Improving an antibody against a phage tail assembly chaperone

The target is a tail assembly chaperone from Caudoviricetes, the tailed bacteriophages; such proteins assist in building the phage tail. The chain used here may be only one domain of it. The binder is an antibody Fv, a heavy-chain and a light-chain variable domain. Residues are numbered sequentially along each chain.

Target sequence: MKNLVGKRVEKSVDFVGDQVVIRKLSVSEVMEVQKLVAEHGGVKEGDDPSNPMALVRGVIRLGVNGADELTDEDFDTFPIDELNTLVSAVLAFSGIGEEAAKEAEGN

Starting antibody sequence: VH: QVQLKESGPGLVAPSQSLSITCTVSGFSLSDHGMNWVRQPPGKGLEWLGMIFSDGTTSYNSALKSRLSISKDNSKSQVFLKMNSLHTDDTARYYCARDYWFAIAYWGQGTTLTVSS VL: DIQMTQSPASLSASVGETVTITCRASGNIIGFLAWYQQKQGKSPQLLVYYARKLLDGVPSRFSGSGSGTQYSLKINSLQPEDFGSYYCQHYFGWSATFGGGTKLEIK

Predicted starting complex, target first:
């Protein structure tokens, strides 16, 4: 089991007419996504302008191969619905938004 | 300003097909995904499906076999087609534009009655 | 597919009271949840997204909360214009599921 530490589960998905490789998030990365949601979805944090793109960029940087090299300006070149779909693909690949009983089927 | 308007037949017989058109303005269909949502009288909201900016589609799995969503970017129109209608399909049908994992811009909706 | 269980189905309250509406998701949705208000004869209107972020122009007496599978919408100091129906919704970039709704009646 120790020889599997750090091994990632991956697949290819469509993005802007091409392919990118997404990864299943680790337990620590899921916790990081939860922090991003809390930081950018909170009403009581209204002193800072909430930026939906910060959440989007954060999830993509965690879950898409090579995305941690992108600048914030690079992300601003992509269509919003493509970014939303990519975020959703990363989260769904990690079992987020799936029924708890259903996750056992995928092995 | 973002505007969406649904237009449909109003009344259709069972076993026939529904065709509803959503005409949009104030944005480009090449830049945004579009959703269809229905509401039976006195009941809650039911998501039917969507069409992405690139033309790919996703449907409510319970209704997928009967639904087809398409669009014409040059006419700023999105189309909903539903086959094999039955009285349970009586509802108000909305088109709506996405926004950051929510559905923020809604048309006024159009009523469909399925009755003999 | 995620299922959303919303409660209560109906609720009566007086102006000035505080009410809470709840939603339970059938799987962990980590704050990807929206709340809508629908007044009779009108289209739904978005109030809250990312579980907690109020849309601009929504009164601060509304607040969203929750994490994991459990979420709430709270209305402090209820006003006459707040009556109507409320819906929670989980939305990924390719699918959405609404809760069953809550009809809020003002005494």
């Amino acid at each position: 089991m120790k020889n599997l530490v750090g091994k990632r589960v991956e697949k290819s998905v469509d993005f802007v007419g091409d392919q990118v490789v997404i990864r299943k998030l680790s337990v620590s990365e899921v916790m990081e996504v939860q922090k991003l949601v809390a930081e950018h979805g909170g009403v009581k944090e209204g002193d800072d302008p909430s930026n939906p793109m910060a959440l989007v960029r954060g999830v993509i940087r965690l879950g898409v191969n090579g995305a941690d090299e992108l600048t914030d300006e690079d992300f601003d070149t992509f269509p919003i619905d493509e970014l939303n779909t990519l975020v959703s693909a990363v989260l769904a690949f990690s079992g987020i938004g799936e029924e708890a009983a259903k996750e056992a089927e995928g092995n | 300003q973002v505007q969406l308007k649904e237009s449909g037949p109003g009344l259709v017989a069972p076993s026939q097909s529904l065709s509803i058109t959503c005409t949009v303005s104030g944005f480009s269909l090449s830049d945004h995904g579009m959703n269809w949502v229905r509401q039976p009288p006195g009941k809650g909201l039911e998501w039917l499906g969507m069409i992405f900016s690139d033309g790919t589609t996703s449907y409510n799995s319970a209704l997928k076999s009967r639904l087809s969503i398409s669009k014409d970017n040059s006419k700023s129109q999105v189309f909903l087609k539903m086959n094999s209608l039955h009285t349970d399909d009586t509802a108000r049908y909305y088109c709506a534009r996405d926004y950051w994992f929510a559905i923020a811009y809604w048309g006024q909706g159009t009523t469909l009655t399925v009755s003999s | 597919d995620i299922q959303m269980t919303q409660s209560p189905a109906s609720l009566s309250a007086s102006v000035g009271e505080t009410v809470t509406i709840t939603c339970r998701a059938s799987g962990n949705i980590i704050g990807f949840l929206a709340w809508y208000q629908q007044k009779q004869g009108k289209s739904p209107q978005l109030l809250v997204y990312y579980a907690r972020k109020l849309l601009d122009g929504v009164p601060s007496r509304f607040s969203g909360s929750g994490s994991g599978t459990q979420y709430s919408l709270k209305i402090n100091s209820l006003q006459p214009e707040d009556f109507g129906s409320y819906y929670c919704q989980h939305y990924f970039g390719w699918s959405a599921t609404f809760g069953g709704g809550t009809k809020l009646e003002i005494k």

The site on the target is mostly helical. Its greasy part includes V33, V37, P52, M53, L55, V56, I80, V87, L91 and A92. Beside this lie the acidic residues D81 and E82, with E98 and E99 at another edge. In the starting model, heavy-chain W100 and F101 and several light-chain aromatic residues cover the greasy part, while heavy-chain S53 hydrogen-bonds to target D81.

The structures and the outcomes below are all computed; nothing here has been tested in the laboratory, and whether any of these antibodies binds is unknown. Each trial is compared with the parent sequence, meaning the best design so far.

Trial 1 makes the heavy-chain mutation W100F, in CDR-H3. The variant ranks better than the starting antibody and becomes the parent sequence. Tryptophan packs against target P52, M53, V56 and I80, and phenylalanine packs against the same four. The contacts therefore don't explain the gain; they show only that the smaller aromatic ring still covers this patch.

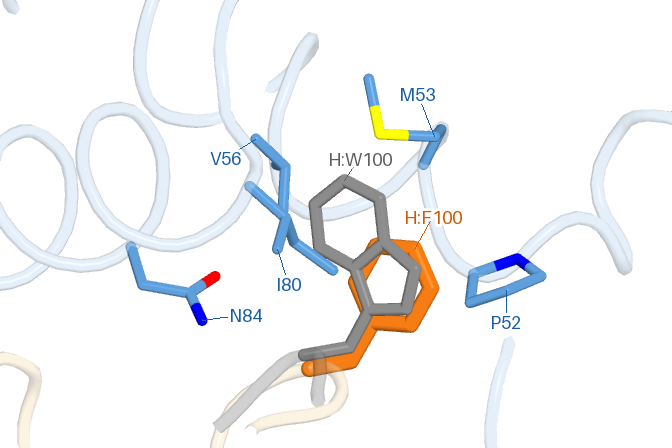
Heavy-chain W100F beside target residues P52, M53, V56, I80 and N84, with the old side chain in gray, the new one in orange and the target's residues in blue. Throughout, dashed lines are the polar contacts of just the one model drawn; some don't hold up in repeat predictions, and the text doesn't count them.

Trial 2 makes the heavy-chain mutation F100A at the same position. The predicted effect is strongly negative, and the parent sequence stays. Phenylalanine packs on P52, M53, V56 and I80, whereas the alanine variant has no reliably modelled placement on the target. A likely reason is that alanine's single methyl group is too small to replace the ring's greasy surface.

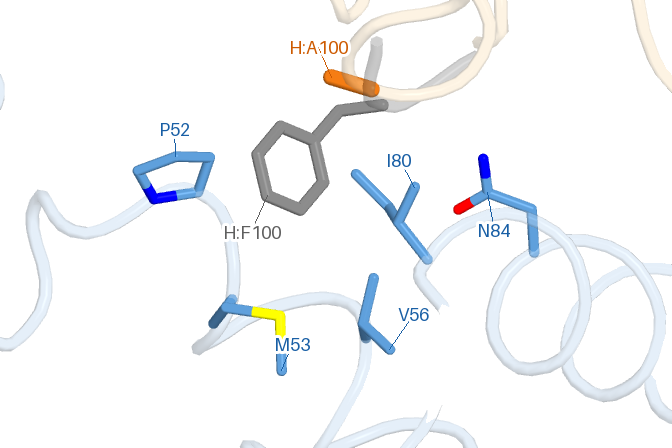
Heavy-chain F100A, laid onto the earlier design's pose, near target residues P52, M53, V56, I80 and N84.

Trial 3 makes the heavy-chain mutation S53N, in CDR-H2. It is predicted to be severely damaging, so the parent sequence is kept. Serine hydrogen-bonds to target D81 through both its backbone and its side chain; with asparagine, the model again finds no trustworthy pose. Asparagine is also polar, so its larger size may be what this position resists, though the contacts can't confirm that.

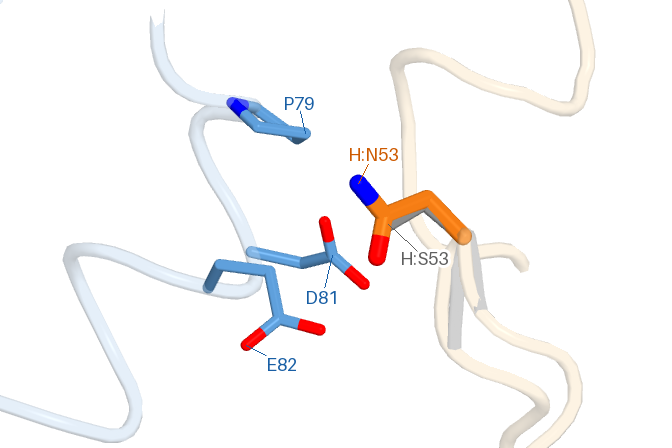
Heavy-chain S53N, laid onto the earlier design's pose, near target residues P79, D81 and E82.

Trial 4 makes the heavy-chain mutation F52R, also in CDR-H2. This variant scores far above the parent sequence and replaces it. Phenylalanine packs on target D81; arginine makes only light contact with D81 and T85. The probable benefit is charge, since a positive side chain suits the acidic surroundings of D81 and E82 better than a neutral ring does.

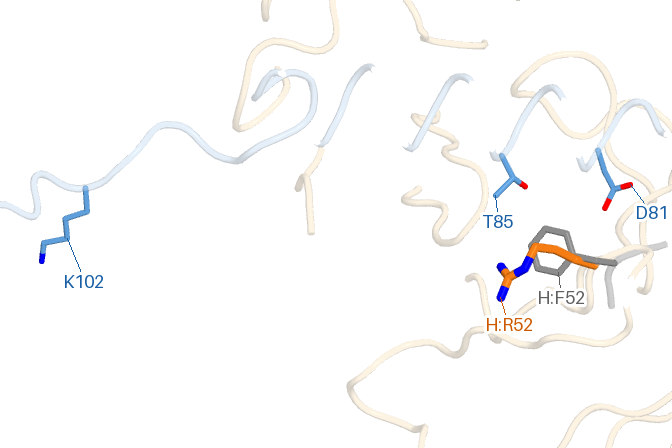
Heavy-chain F52R with target residues D81, T85 and K102.

Trial 5 combines three mutations: heavy-chain S53G in CDR-H2, light-chain F32L in CDR-L1 and light-chain F92I in CDR-L3. Together they rank better, and the triple variant becomes the parent sequence. G53 keeps the backbone hydrogen bond to target D81 but loses the one from serine's side chain. L32 touches L55 and L91 only lightly, where F32 packs on V37, L55 and L91. I92 just grazes S88, where F92 packs on S88, L91 and G97. Heavy-chain D98 also no longer sits close to the like-charged D81, which may help. Because the mutations come as a set, none can be credited alone.

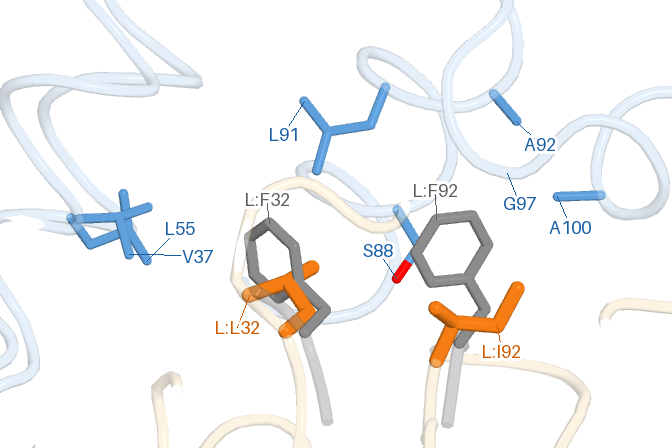
Light-chain F92I and F32L among target residues V37, L55, S88, L91, A92, G97 and A100.

Trial 6 makes the heavy-chain mutation F100V. The modelled interface deteriorates badly, and the parent sequence is unchanged. Valine packs on target P52 alone, giving up M53, V56 and I80. Light-chain Y49 also loses its packing on P52, and light-chain K53 loses its contacts with G41. Valine is greasy but smaller and not aromatic, so it probably covers too little of the patch.

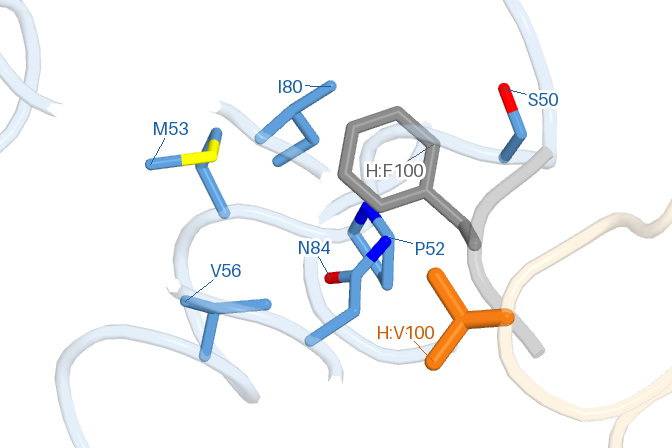
Heavy-chain F100V near target residues S50, P52, M53, V56, I80 and N84.

Trial 7 makes the heavy-chain mutation G33N, in CDR-H1. It ranks far worse than the parent sequence, which stays in place. Both residues only lightly touch target D81. Elsewhere light-chain Y49 loses its packing on P52, yet light-chain I2, K53 and I92 gain contacts. This tally doesn't account for so large a drop; the side chain that asparagine adds where glycine has none may be poorly accommodated.

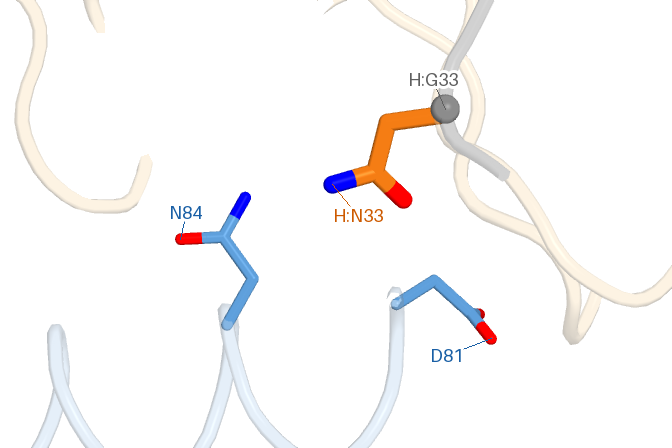
Heavy-chain G33N with target residues D81 and N84.

Trial 8 makes the light-chain mutation W94T, in CDR-L3. The predicted effect is negative, and large; the parent sequence carries on. Tryptophan packs on target S88, A89 and A92, while threonine holds no steady contact. New contacts elsewhere, including a backbone hydrogen bond from heavy-chain G33 to D81, don't make up for it. The loss of a broad aromatic surface is the likeliest cause.

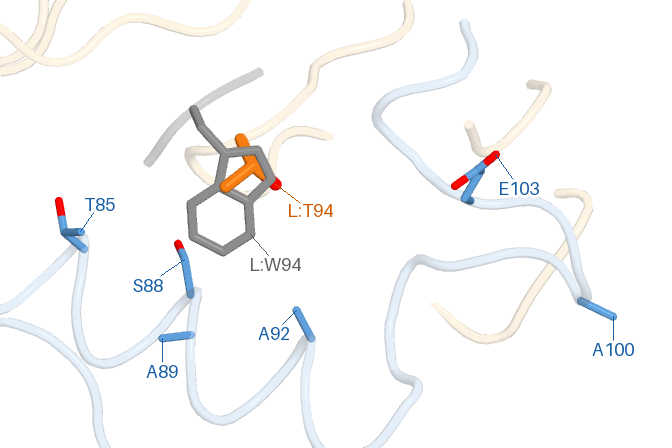
Light-chain W94T near target residues T85, S88, A89, A92, A100 and E103.

Trial 9 makes the light-chain mutation N28L, in CDR-L1. It scores below the parent sequence and isn't carried forward. Both residues share a backbone-to-backbone hydrogen bond with target G97, and leucine even adds packing on I96. The contacts thus give no reason for the decline, and they warn that an extra greasy contact needn't improve a prediction.

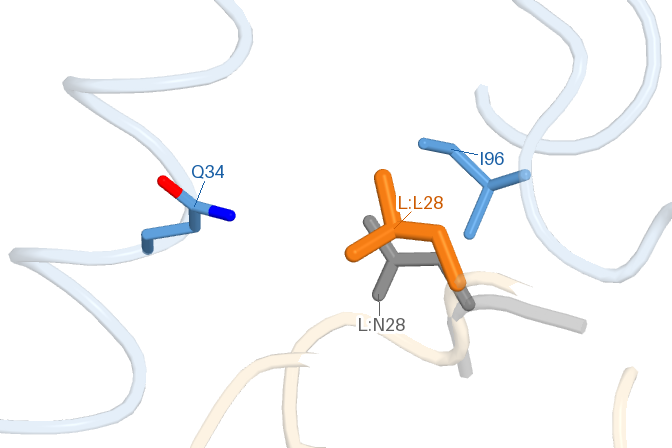
Light-chain N28L with target residues Q34 and I96.

Trial 10 makes the heavy-chain mutation T57A, in CDR-H2. It is predicted to be tolerated, ranking about level with the parent sequence, which is retained. Neither threonine nor alanine has a steady contact with the target, which fits the absence of a clear effect.

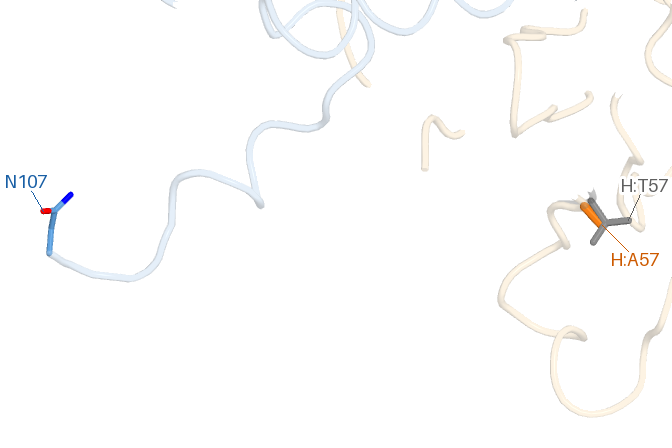
Heavy-chain T57A and target residue N107.

Trial 11 makes the light-chain mutation Y50G, in CDR-L2. It is predicted to be highly damaging, and the parent sequence remains. The tyrosine side chain hydrogen-bonds to the backbone of target P52 and packs on P52 and L55; glycine merely brushes V37. Heavy-chain F101 also trades its packing on N84 for packing on L55. Glycine, lacking a side chain, can't supply what tyrosine does.

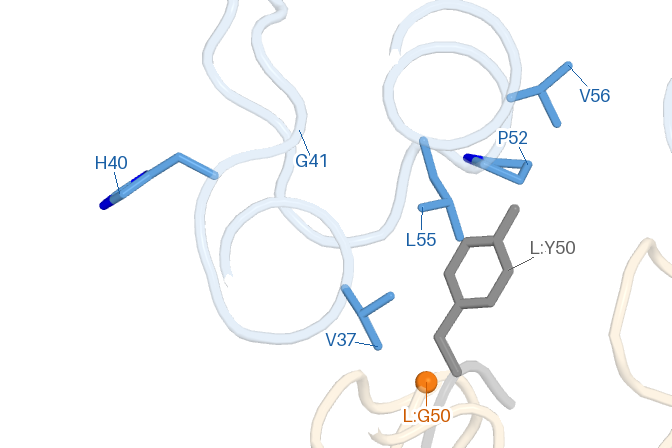
Light-chain Y50G among target residues V37, H40, G41, P52, L55 and V56.

Trial 12 makes the light-chain mutation L54Y, also in CDR-L2. The variant scores about the same as the parent sequence, which is kept. Neither side chain has a steady target contact. Light-chain I2 gains packing on E98 and light-chain K53 on P52, without a visible benefit to the ranking.

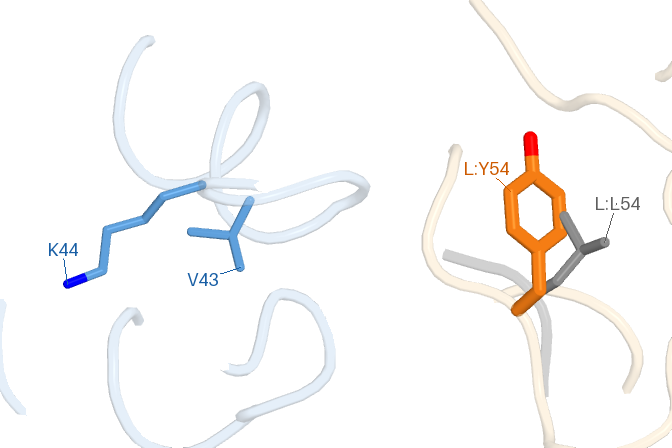
Light-chain L54Y with target residues V43 and K44.

Trial 13 makes the heavy-chain mutation D98R, in CDR-H3. It ranks worse, so the parent sequence stands. Aspartate lightly touches target D81, whereas arginine packs on N84 and hydrogen-bonds to S88. In exchange, heavy-chain F101 loses its packing on N84, and light-chain N28 and G93 lose their backbone hydrogen bonds to G97 and S88. The larger arginine may disturb these neighbouring contacts, outweighing any benefit of its charge.

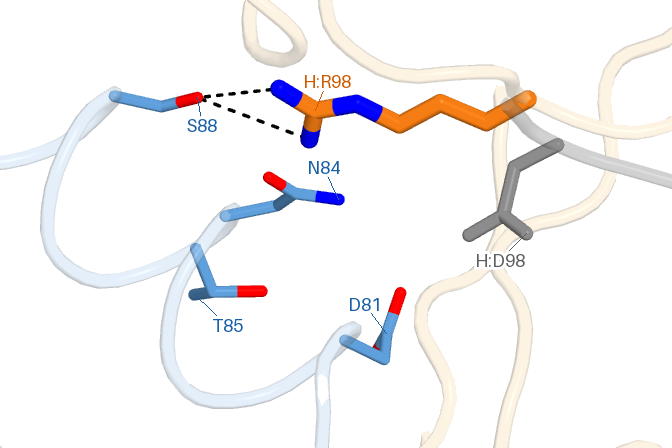
Heavy-chain D98R with target residues D81, N84, T85 and S88.

Trial 14 makes the heavy-chain mutation S58K, in CDR-H2. The prediction falls far below the parent sequence, which is retained. Neither serine nor lysine has a steady target contact, but light-chain W94 loses its packing on A89 and A92, and light-chain Y49 its packing on P52. How a change at position 58 leads to those losses isn't clear from the contacts.

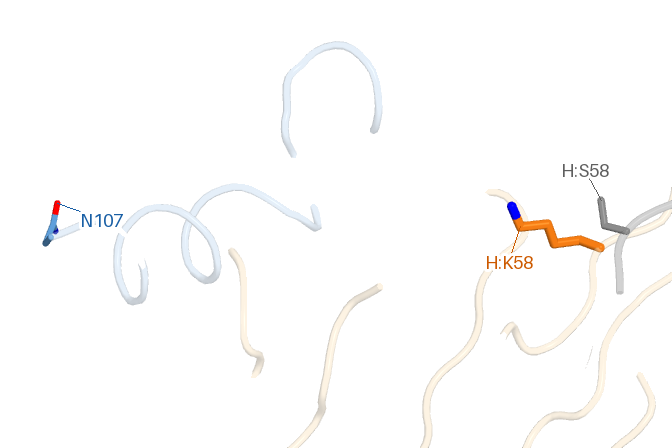
Heavy-chain S58K and target residue N107.

Trial 15 makes the light-chain mutation Y49L, in the framework beside CDR-L2. The predicted effect is negative, and the parent sequence is again kept. Tyrosine packs on target P52, which leucine scarcely touches, and light-chain R52 loses its packing on A38. Leucine is greasy too, so the missing aromatic ring is a plausible reason.

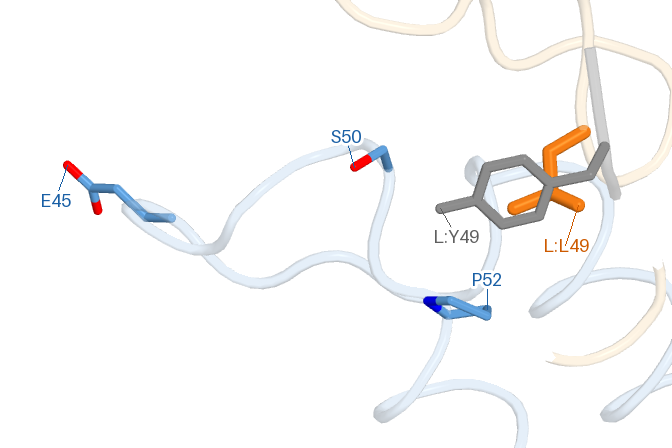
Light-chain Y49L near target residues E45, S50 and P52.

The best design overall is therefore the one from trial 5, carrying heavy-chain W100F + F52R + S53G and light-chain F32L + F92I. It is predicted to rank far better than the starting antibody, with a confidently modelled interface.

Final antibody sequence: VH: QVQLKESGPGLVAPSQSLSITCTVSGFSLSDHGMNWVRQPPGKGLEWLGMIRGDGTTSYNSALKSRLSISKDNSKSQVFLKMNSLHTDDTARYYCARDYFFAIAYWGQGTTLTVSS VL: DIQMTQSPASLSASVGETVTITCRASGNIIGLLAWYQQKQGKSPQLLVYYARKLLDGVPSRFSGSGSGTQYSLKINSLQPEDFGSYYCQHYIGWSATFGGGTKLEIK

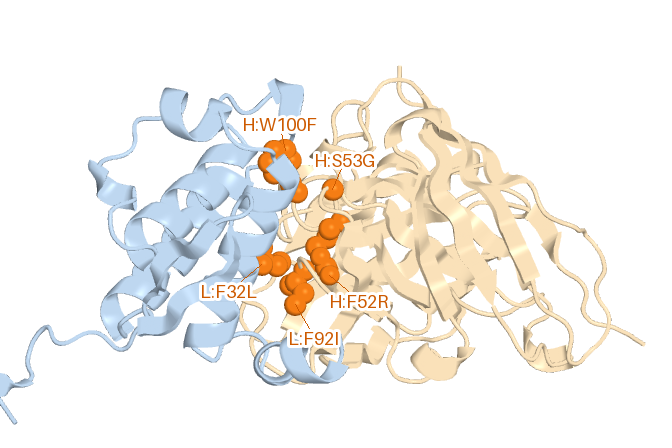
The whole final complex, with the target in pale blue, the binder in pale orange and the side chains that differ from the start shown as orange spheres.

For this target, the predictions favor an aromatic residue at heavy-chain 100, over P52, M53, V56 and I80: phenylalanine ranks above tryptophan, and alanine and valine fall far behind. They also favor keeping light-chain W94 against S88, A89 and A92, and light-chain Y50 and Y49 around P52. Near acidic D81, arginine is preferred to phenylalanine at heavy-chain 52, but positive charge isn't welcome everywhere, as D98R and S58K show. Heavy-chain 53 appears to need a small residue: asparagine is damaging, while glycine is accepted only as part of a set. The same doubt covers leucine at light-chain 32 and isoleucine at light-chain 92. Glycine at heavy-chain 33 and asparagine at light-chain 28 are best left alone, while heavy-chain 57 and light-chain 54 tolerate the single changes tried. Above all, the predictions advise against trimming the large aromatic side chains at heavy-chain 100 and light-chain 50 and 94, and against judging a mutation only by the contacts it adds.